A binder for the integron-associated effector binding protein domain-containing protein from Bacilli faces a site of mixed chemistry. Helices present aromatic and aliphatic side chains among charged ones, while nearby loops offer arginines, aspartates and backbone groups. The problem is to cover the nonpolar surface without leaving polar groups stranded.

Target sequence: MKFSIMATERTNNFTDPAIQAKITGLWEKNSEAVKKAAEKGTVIACVYHEYESNYQGDYAVSLCFEETEQADFDTEKYTWKKYPIDRRDAQGILTTWRQIWSEEENQQLQRRYSFDFEQYAPDGEVTIFIAIAESDKEQLFS

Starting nanobody sequence: QVQLVESGGGLVQAEGSLRLSCLVSGDFFSLFDGGWYRQAPGKQREFVARISRTGSTDYADSVRGRFTISKDNSKKTLYLQMGSLQPEDTAVYYCRLSGPVDYWGQGTQVTVSS

Predicted complex (target, then binder):
Amino acid sequence: MKFSIMATERTNNFTDPAIQAKITGLWEKNSEAVKKAAEKGTVIACVYHEYESNYQGDYAVSLCFEETEQADFDTEKYTWKKYPIDRRDAQGILTTWRQIWSEEENQQLQRRYSFDFEQYAPDGEVTIFIAIAESDKEQLFS
Amino acid sequence: QVQLVESGGGLVQAEGSLRLSCLVSGDFFSLFDGGWYRQAPGKQREFVARISRTGSTDYADSVRGRFTISKDNSKKTLYLQMGSLQPEDTAVYYCRLSGPVDYWGQGTQVTVSS
Repeated sequence: MKFSIMATERTNNFTDPAIQAKITGLWEKNSEAVKKAAEKGTVIACVYHEYESNYQGDYAVSLCFEETEQADFDTEKYTWKKYPIDRRDAQGILTTWRQIWSEEENQQLQRRYSFDFEQYAPDGEVTIFIAIAESDKEQLFS
Repeated sequence: QVQLVESGGGLVQAEGSLRLSCLVSGDFFSLFDGGWYRQAPGKQREFVARISRTGSTDYADSVRGRFTISKDNSKKTLYLQMGSLQPEDTAVYYCRLSGPVDYWGQGTQVTVSS
């Protein structure tokens, strides 16, 4: 799957007091493009990239749309662990990121830090995709 | 700026009915999931009902068959029709618009007397 950037913010999970406003602003300032993409059944993504370090460092977050030809991101270059969002959970996306961070801290997940994304599918399902390091790849030859 | 305002709460006798409304300002009403949650005193906020942007519905087991979630995209309004109300349904009810960030209403009190 290929994504093209519509808009970008740079932020930090723990030190940027404006993070909520920045994330909200990516969607609200581009709401017409978001509505058009959704009406066409286009996949929408929030792509996390240009990490300074790990999840504690600064990063870029981009509102992206699925493309067929041109791409700023190409998901076929990497291997992914999928984290479906519990749609009943009052804090679903945040709960899932906290799970991902906990798995990383407990060495149950080796993240590549190339880019990661939240996929907003046309059916309304939301999934976090985490790029995994080559050492975390399931051995296809075993 | 997205804002959610609940209305329609109040006091109702057991076995009664009530309809909650949630008026949403802003552009994302039709794009994100609508939901209703409730919180009784001394308890955690719990899921009640959800409606997807495509219209698919989901209900907590405790309310299935008694409550109906719906929406009107033209009015940007989310509804919860509550029937066969019982004292255990007494809570503050919150509407939610679930996207990349969550938007919450301030809540409306529902009190079911025996």

Both the complexes and their binding outcomes are computed, not measured. Numbering runs sequentially along each chain rather than following an antibody scheme, and all substitutions are in the binder.

## Design 1: positions 59 and 96

Changing Y to I at position 59 and R to F at position 96 is a predicted loss for binding relative to the starting design. In CDR2, I59 keeps the backbone hydrogen bond to target R88. In CDR3, F96 still rests against target A90, but its ring cannot reproduce arginine's hydrogen bonds to the backbone of target D89 and A90, a plausible cost.

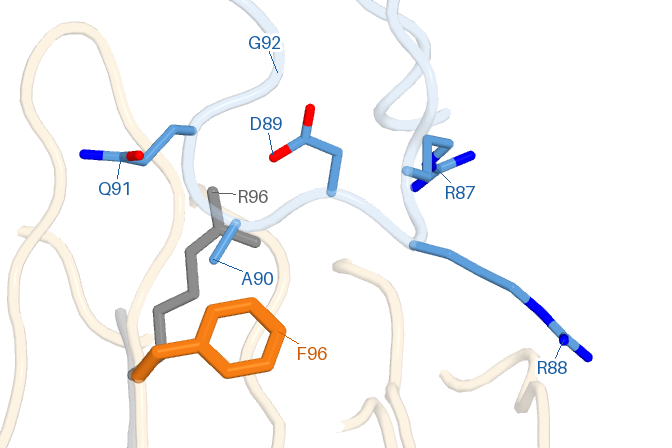
R to F at position 96 beside target D89 and A90, with the old side chain gray, the new one orange and target residues blue. Each close-up shows one of several predicted models, with close polar atoms joined by dashes; the text follows the consensus of the predictions, so the two can differ.

## Design 2: positions 58 and 102

With D to E at position 58 and D to I at position 102, modeled affinity declines. E58 preserves CDR2's salt bridge to target R88, but neighboring binder Y59 loses its backbone hydrogen bond to that residue. In CDR3, I102 only grazes target A90, Q91 and G92, so the added hydrocarbon finds little to cover.

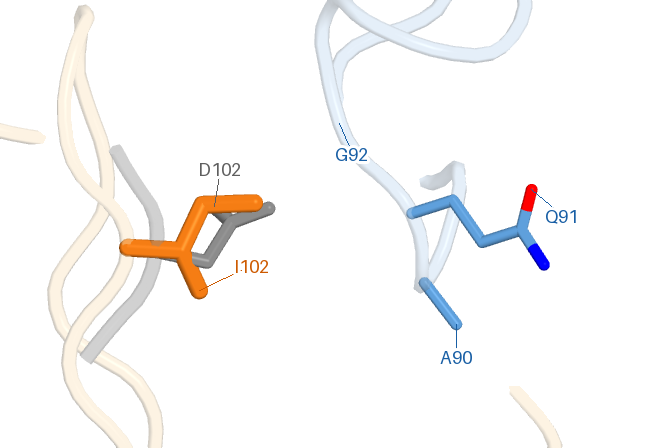
D to I at position 102 near target A90, Q91 and G92.

## Design 3: positions 31 and 54

After L to I at position 31 and T to D at position 54, predicted binding moves upward. In CDR1, I31 retains leucine's contacts with target V34 and K35 and also reaches A38, whereas D54 in CDR2 gives up threonine's contact with target D123. Broader coverage of the helix may explain the gain. Both substitutions carry forward.

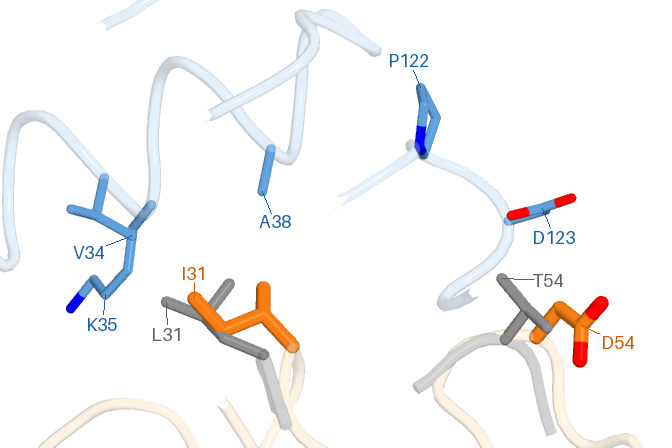
L to I at position 31 and T to D at position 54, with target V34, K35, A38 and D123.

## Design 4: positions 28, 33 and 101

Substituting F to L at position 28, D to V at position 33 and V to T at position 101 is expected to make the binder far inferior to the best design so far. In CDR1, L28 no longer reaches target V34, and V33 trades a salt bridge with target R87 for contact with G124. In CDR3, T101 loosens valine's contact with target T24. Packing and charge pairing suffer together.

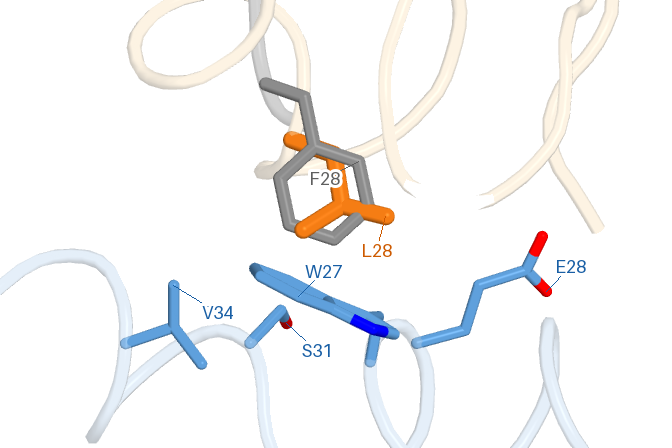
F to L at position 28 beside target W27, E28, S31 and V34.

## Design 5: positions 27, 28 and 58

Combining D to I at position 27, F to Y at position 28 and D to W at position 58 is a large predicted loss. The new side chains cannot supply the carboxylates that hydrogen-bond to target S31 and pair with R88, and tyrosine adds a hydroxyl near target W27. The complex cannot be modeled reliably, so the cause remains uncertain.

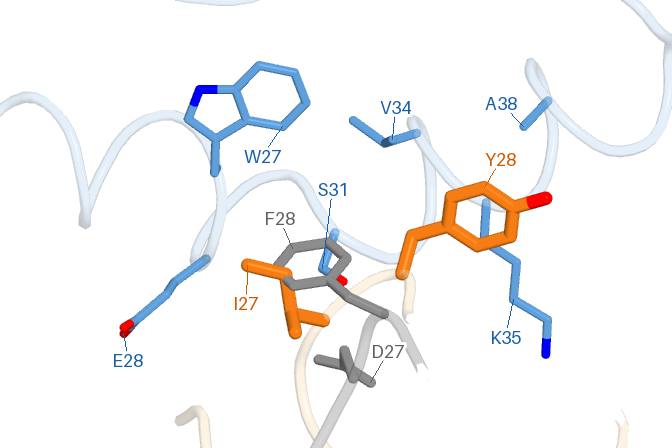
F to Y at position 28 and D to I at position 27, with target W27, E28 and S31.

## Design 6: positions 28 and 58

With F to I at position 28 and D to N at position 58, computed affinity falls steeply. Isoleucine lacks the flat ring that lies against the target helix around W27, and asparagine lacks the charge that pairs with target R88. The binder's placement is again too uncertain to read new contacts.

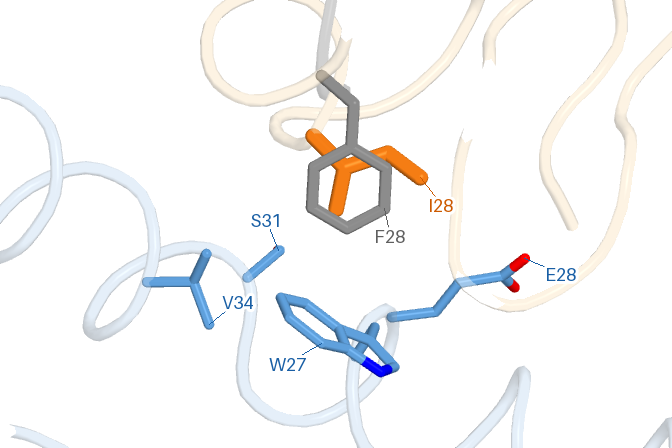
F to I at position 28 near target W27, E28, S31 and V34.

## Design 7: positions 28, 33 and 99

After F to L at position 28, D to S at position 33 and G to L at position 99, modeled binding moves downward. L28 keeps phenylalanine's partners this time, and L99 in CDR3 merely brushes target I93, as glycine does. S33 forfeits the salt bridge to target R87, while binder D27 and R53 lose hydrogen bonds, suggesting a mainly polar penalty.

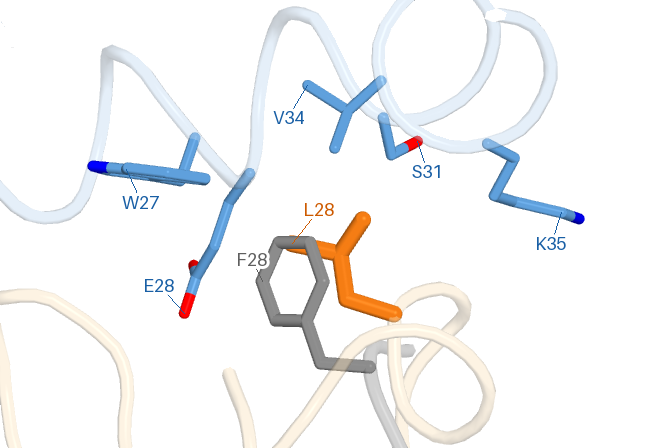
F to L at position 28 with target W27, E28, S31 and V34.

## Design 8: positions 34 and 50

Changing G to V at position 34 and R to Y at position 50 is predicted to make the binder superior to the best design so far. In CDR2, R50 crowds target R87 with a like charge; neutral Y50 keeps the contact and probably relieves the repulsion. Binder position 34 has no persistent target contact either way, though valine could act indirectly. Both substitutions carry forward.

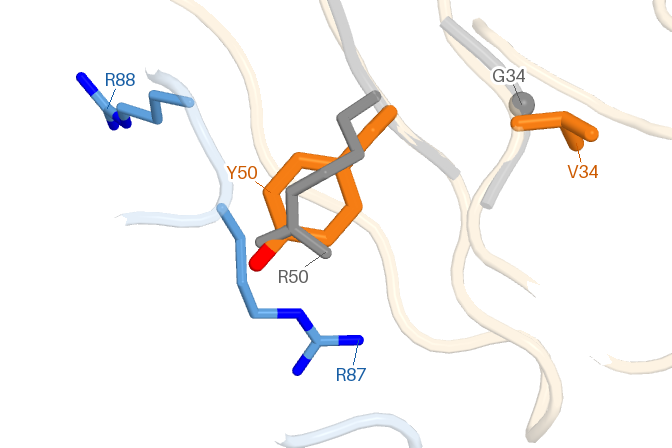
R to Y at position 50 and G to V at position 34, with target R87 and R88.

## Design 9: positions 31, 54 and 101

Together, I to L at position 31, D to T at position 54 and V to I at position 101 are computed to be binding-neutral. L31 lets go of target A38, T54 regains contact with target D123, and I101 meets target I23 as valine does. The differences may offset one another, and none is kept.

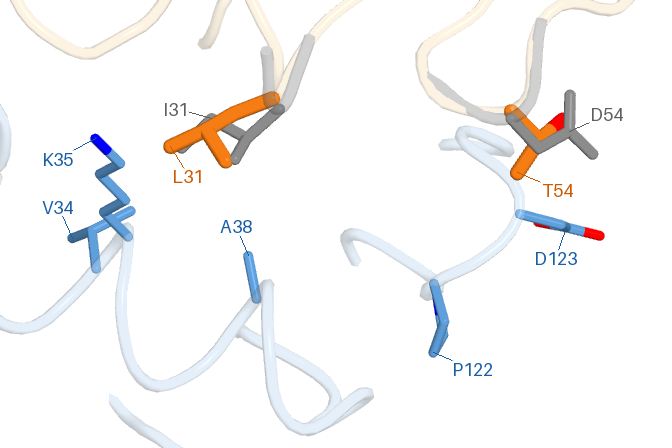
I to L at position 31 and D to T at position 54, with target V34, K35, A38 and D123.

## Design 10: positions 59 and 101

With Y to H at position 59 and V to I at position 101, predicted affinity is on par with the best design so far, which stands. H59 still hydrogen-bonds to target R88 through its own backbone, an interaction that needs no particular side chain. I101 retains target I23 without finding new partners.

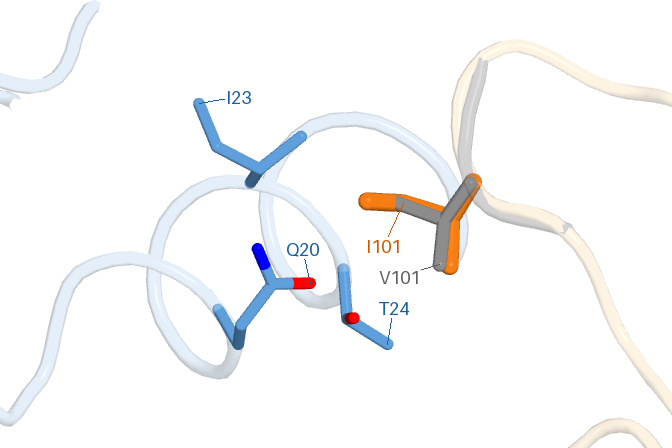
V to I at position 101 near target Q20, I23 and T24.

## Design 11: positions 27 and 50

After D to G at position 27 and Y to S at position 50, computed binding drops. G27 loses the hydrogen bond to target S31 and the contact with K35, while S50 no longer reaches target R87. Serine is as uncharged as tyrosine, so position 50 may need bulk as well as neutrality.

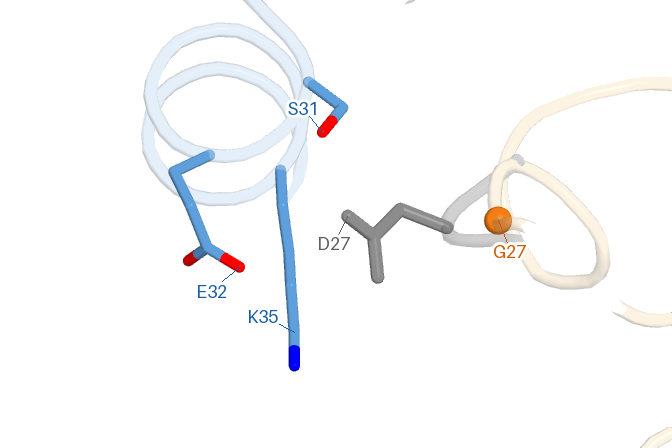
D to G at position 27 beside target S31, E32 and K35.

## Design 12: positions 53, 100 and 103

Substituting R to L at position 53, P to D at position 100 and Y to L at position 103 is expected to leave the binder inferior. In CDR2, L53 touches target G124 but loses arginine's hydrogen bonds to the backbone of target A38 and P122. In CDR3, D100 gains a backbone hydrogen bond to target Y120 but leaves W27 and approaches the like-charged E118. L103 loses tyrosine's hydrogen bond to target E28. Any of these could contribute.

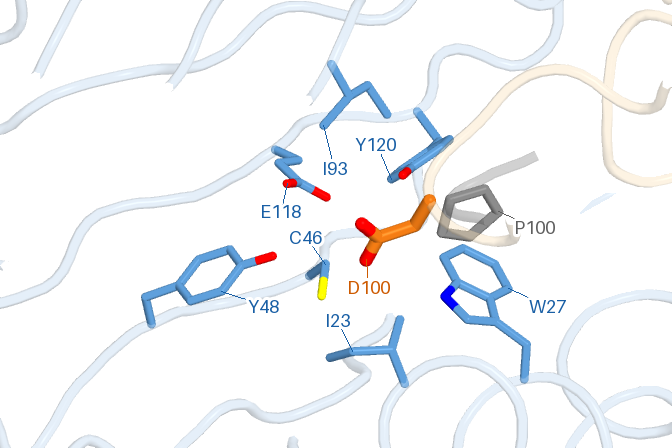
P to D at position 100 with target I23, W27, E118 and Y120.

## Design 13: positions 33 and 58

Changing D to W at both positions 33 and 58 is a large predicted loss. W33 lies against target I85, R87 and V126 and hydrogen-bonds to the backbone of G124, while W58 only skims target R87. The salt bridges to target R87 and R88 both disappear, and the added aromatic surface apparently cannot compensate.

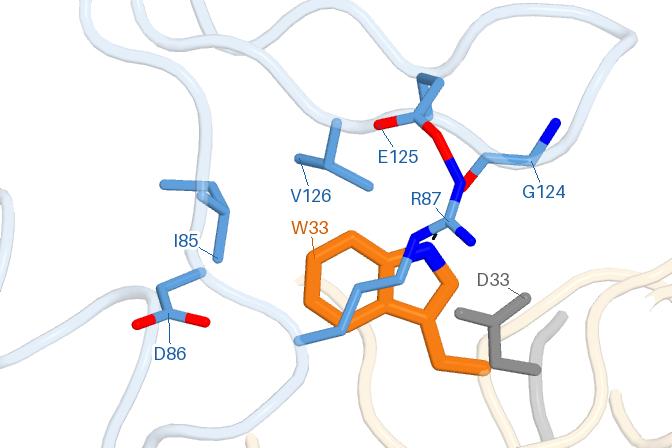
D to W at position 33 with target I85, R87, G124 and V126.

## Design 14: positions 31, 53 and 102

With I to D at position 31, R to V at position 53 and D to I at position 102, modeled affinity declines sharply. D31 largely withdraws from target V34, K35 and A38, a mostly nonpolar patch ill suited to a carboxylate. V53 loses arginine's hydrogen bonds and scarcely reaches target P122, and I102 again remains peripheral.

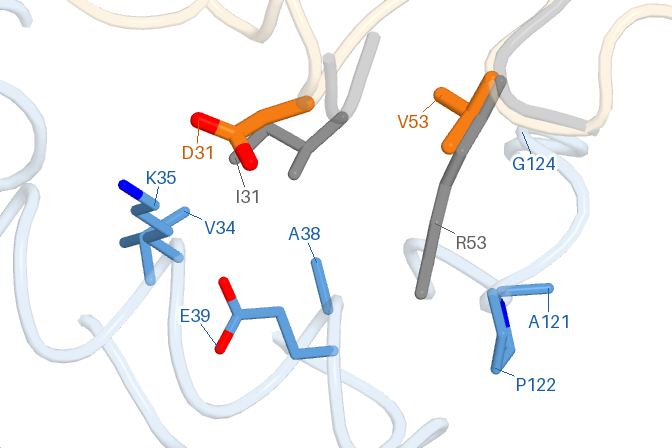
R to V at position 53 and I to D at position 31, with target V34, K35, A38 and P122.

## Design 15: positions 58 and 96

After D to W at position 58 and R to L at position 96, predicted binding moves far downward. W58 touches target R88 without a salt bridge, and L96 touches target A90 without hydrogen bonds to the loop backbone. This loop appears to need polar partners.

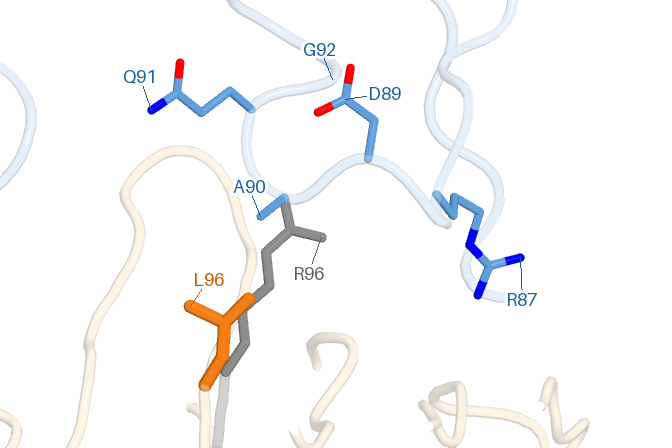
R to L at position 96 beside target D89 and A90.

## Design 16: positions 53, 54 and 101

Combining R to P at position 53, D to T at position 54 and V to I at position 101 is expected to make the binder superior to the best design so far. P53 exchanges arginine's hydrogen bonds for packing against target D123 and G124, T54 settles against D123, and I101 spans target I23, T24 and W27. The latter substitutions also occur in neutral design 9, so proline may help, perhaps by shaping CDR2, but it is never tested alone. All three carry forward.

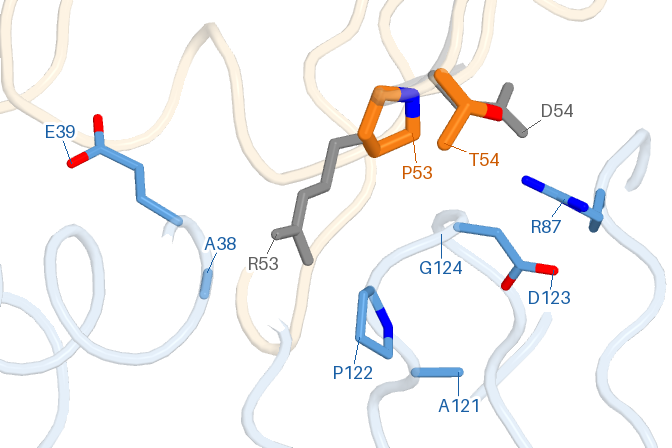
R to P at position 53 and D to T at position 54, with target P122, D123 and G124.

## Design 17: positions 58 and 100

Changing D to E at position 58 and P to L at position 100 is a predicted loss for binding. E58 keeps the salt bridge to target R88, and L100 adds target I23 and C46 to proline's partners, W27 and Y120. However, binder I31 loses target K35 and binder I101 loses target W27. The contacts do not clearly explain the result.

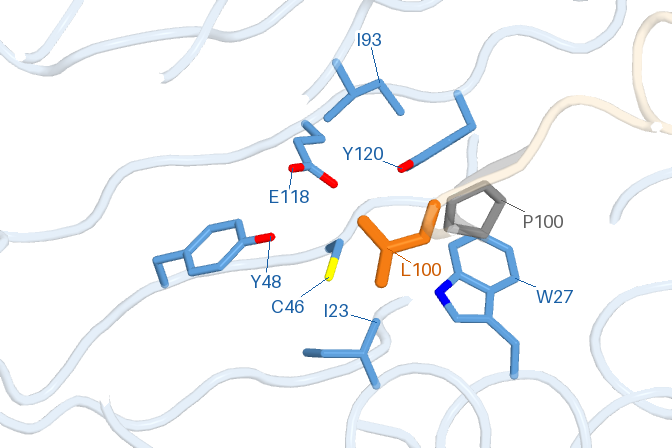
P to L at position 100 with target I23, W27, C46 and Y120.

## What the target favors

Design 16 is the best overall, with a confidently modeled interface and far better predicted binding than the start. It carries I31, V34, Y50, P53 and I101, with position 54 back at threonine.

Final nanobody sequence: QVQLVESGGGLVQAEGSLRLSCLVSGDFFSIFDVGWYRQAPGKQREFVAYISPTGSTDYADSVRGRFTISKDNSKKTLYLQMGSLQPEDTAVYYCRLSGPIDYWGQGTQVTVSS

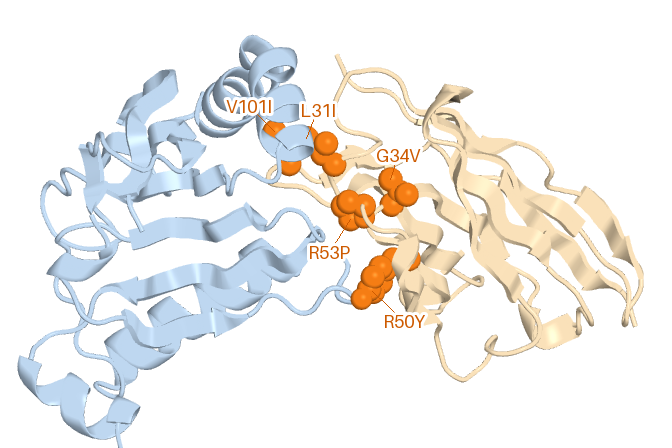
The final complex, with the target pale blue, the binder pale orange and side chains that differ from the start as orange spheres.

Because the substitutions come in groups, preferences at single positions are inferences. Against the target's helices, the predictions favor nonpolar side chains at binder F28, I31, P100 and I101, flanked by hydrogen bonds from binder D27 and Y103. Against the target's arginine-bearing loop, they favor binder D33 and D58 for salt bridges, R96 for hydrogen bonds to the backbone, and a neutral aromatic at position 50. Binder P53 and T54 suit the loop around target D123.

The predictions disfavor placing positive charge beside target R87, putting a carboxylate at binder position 31 or 100, replacing binder F28, and trading the salt bridges or R96's hydrogen bonds for hydrophobic bulk.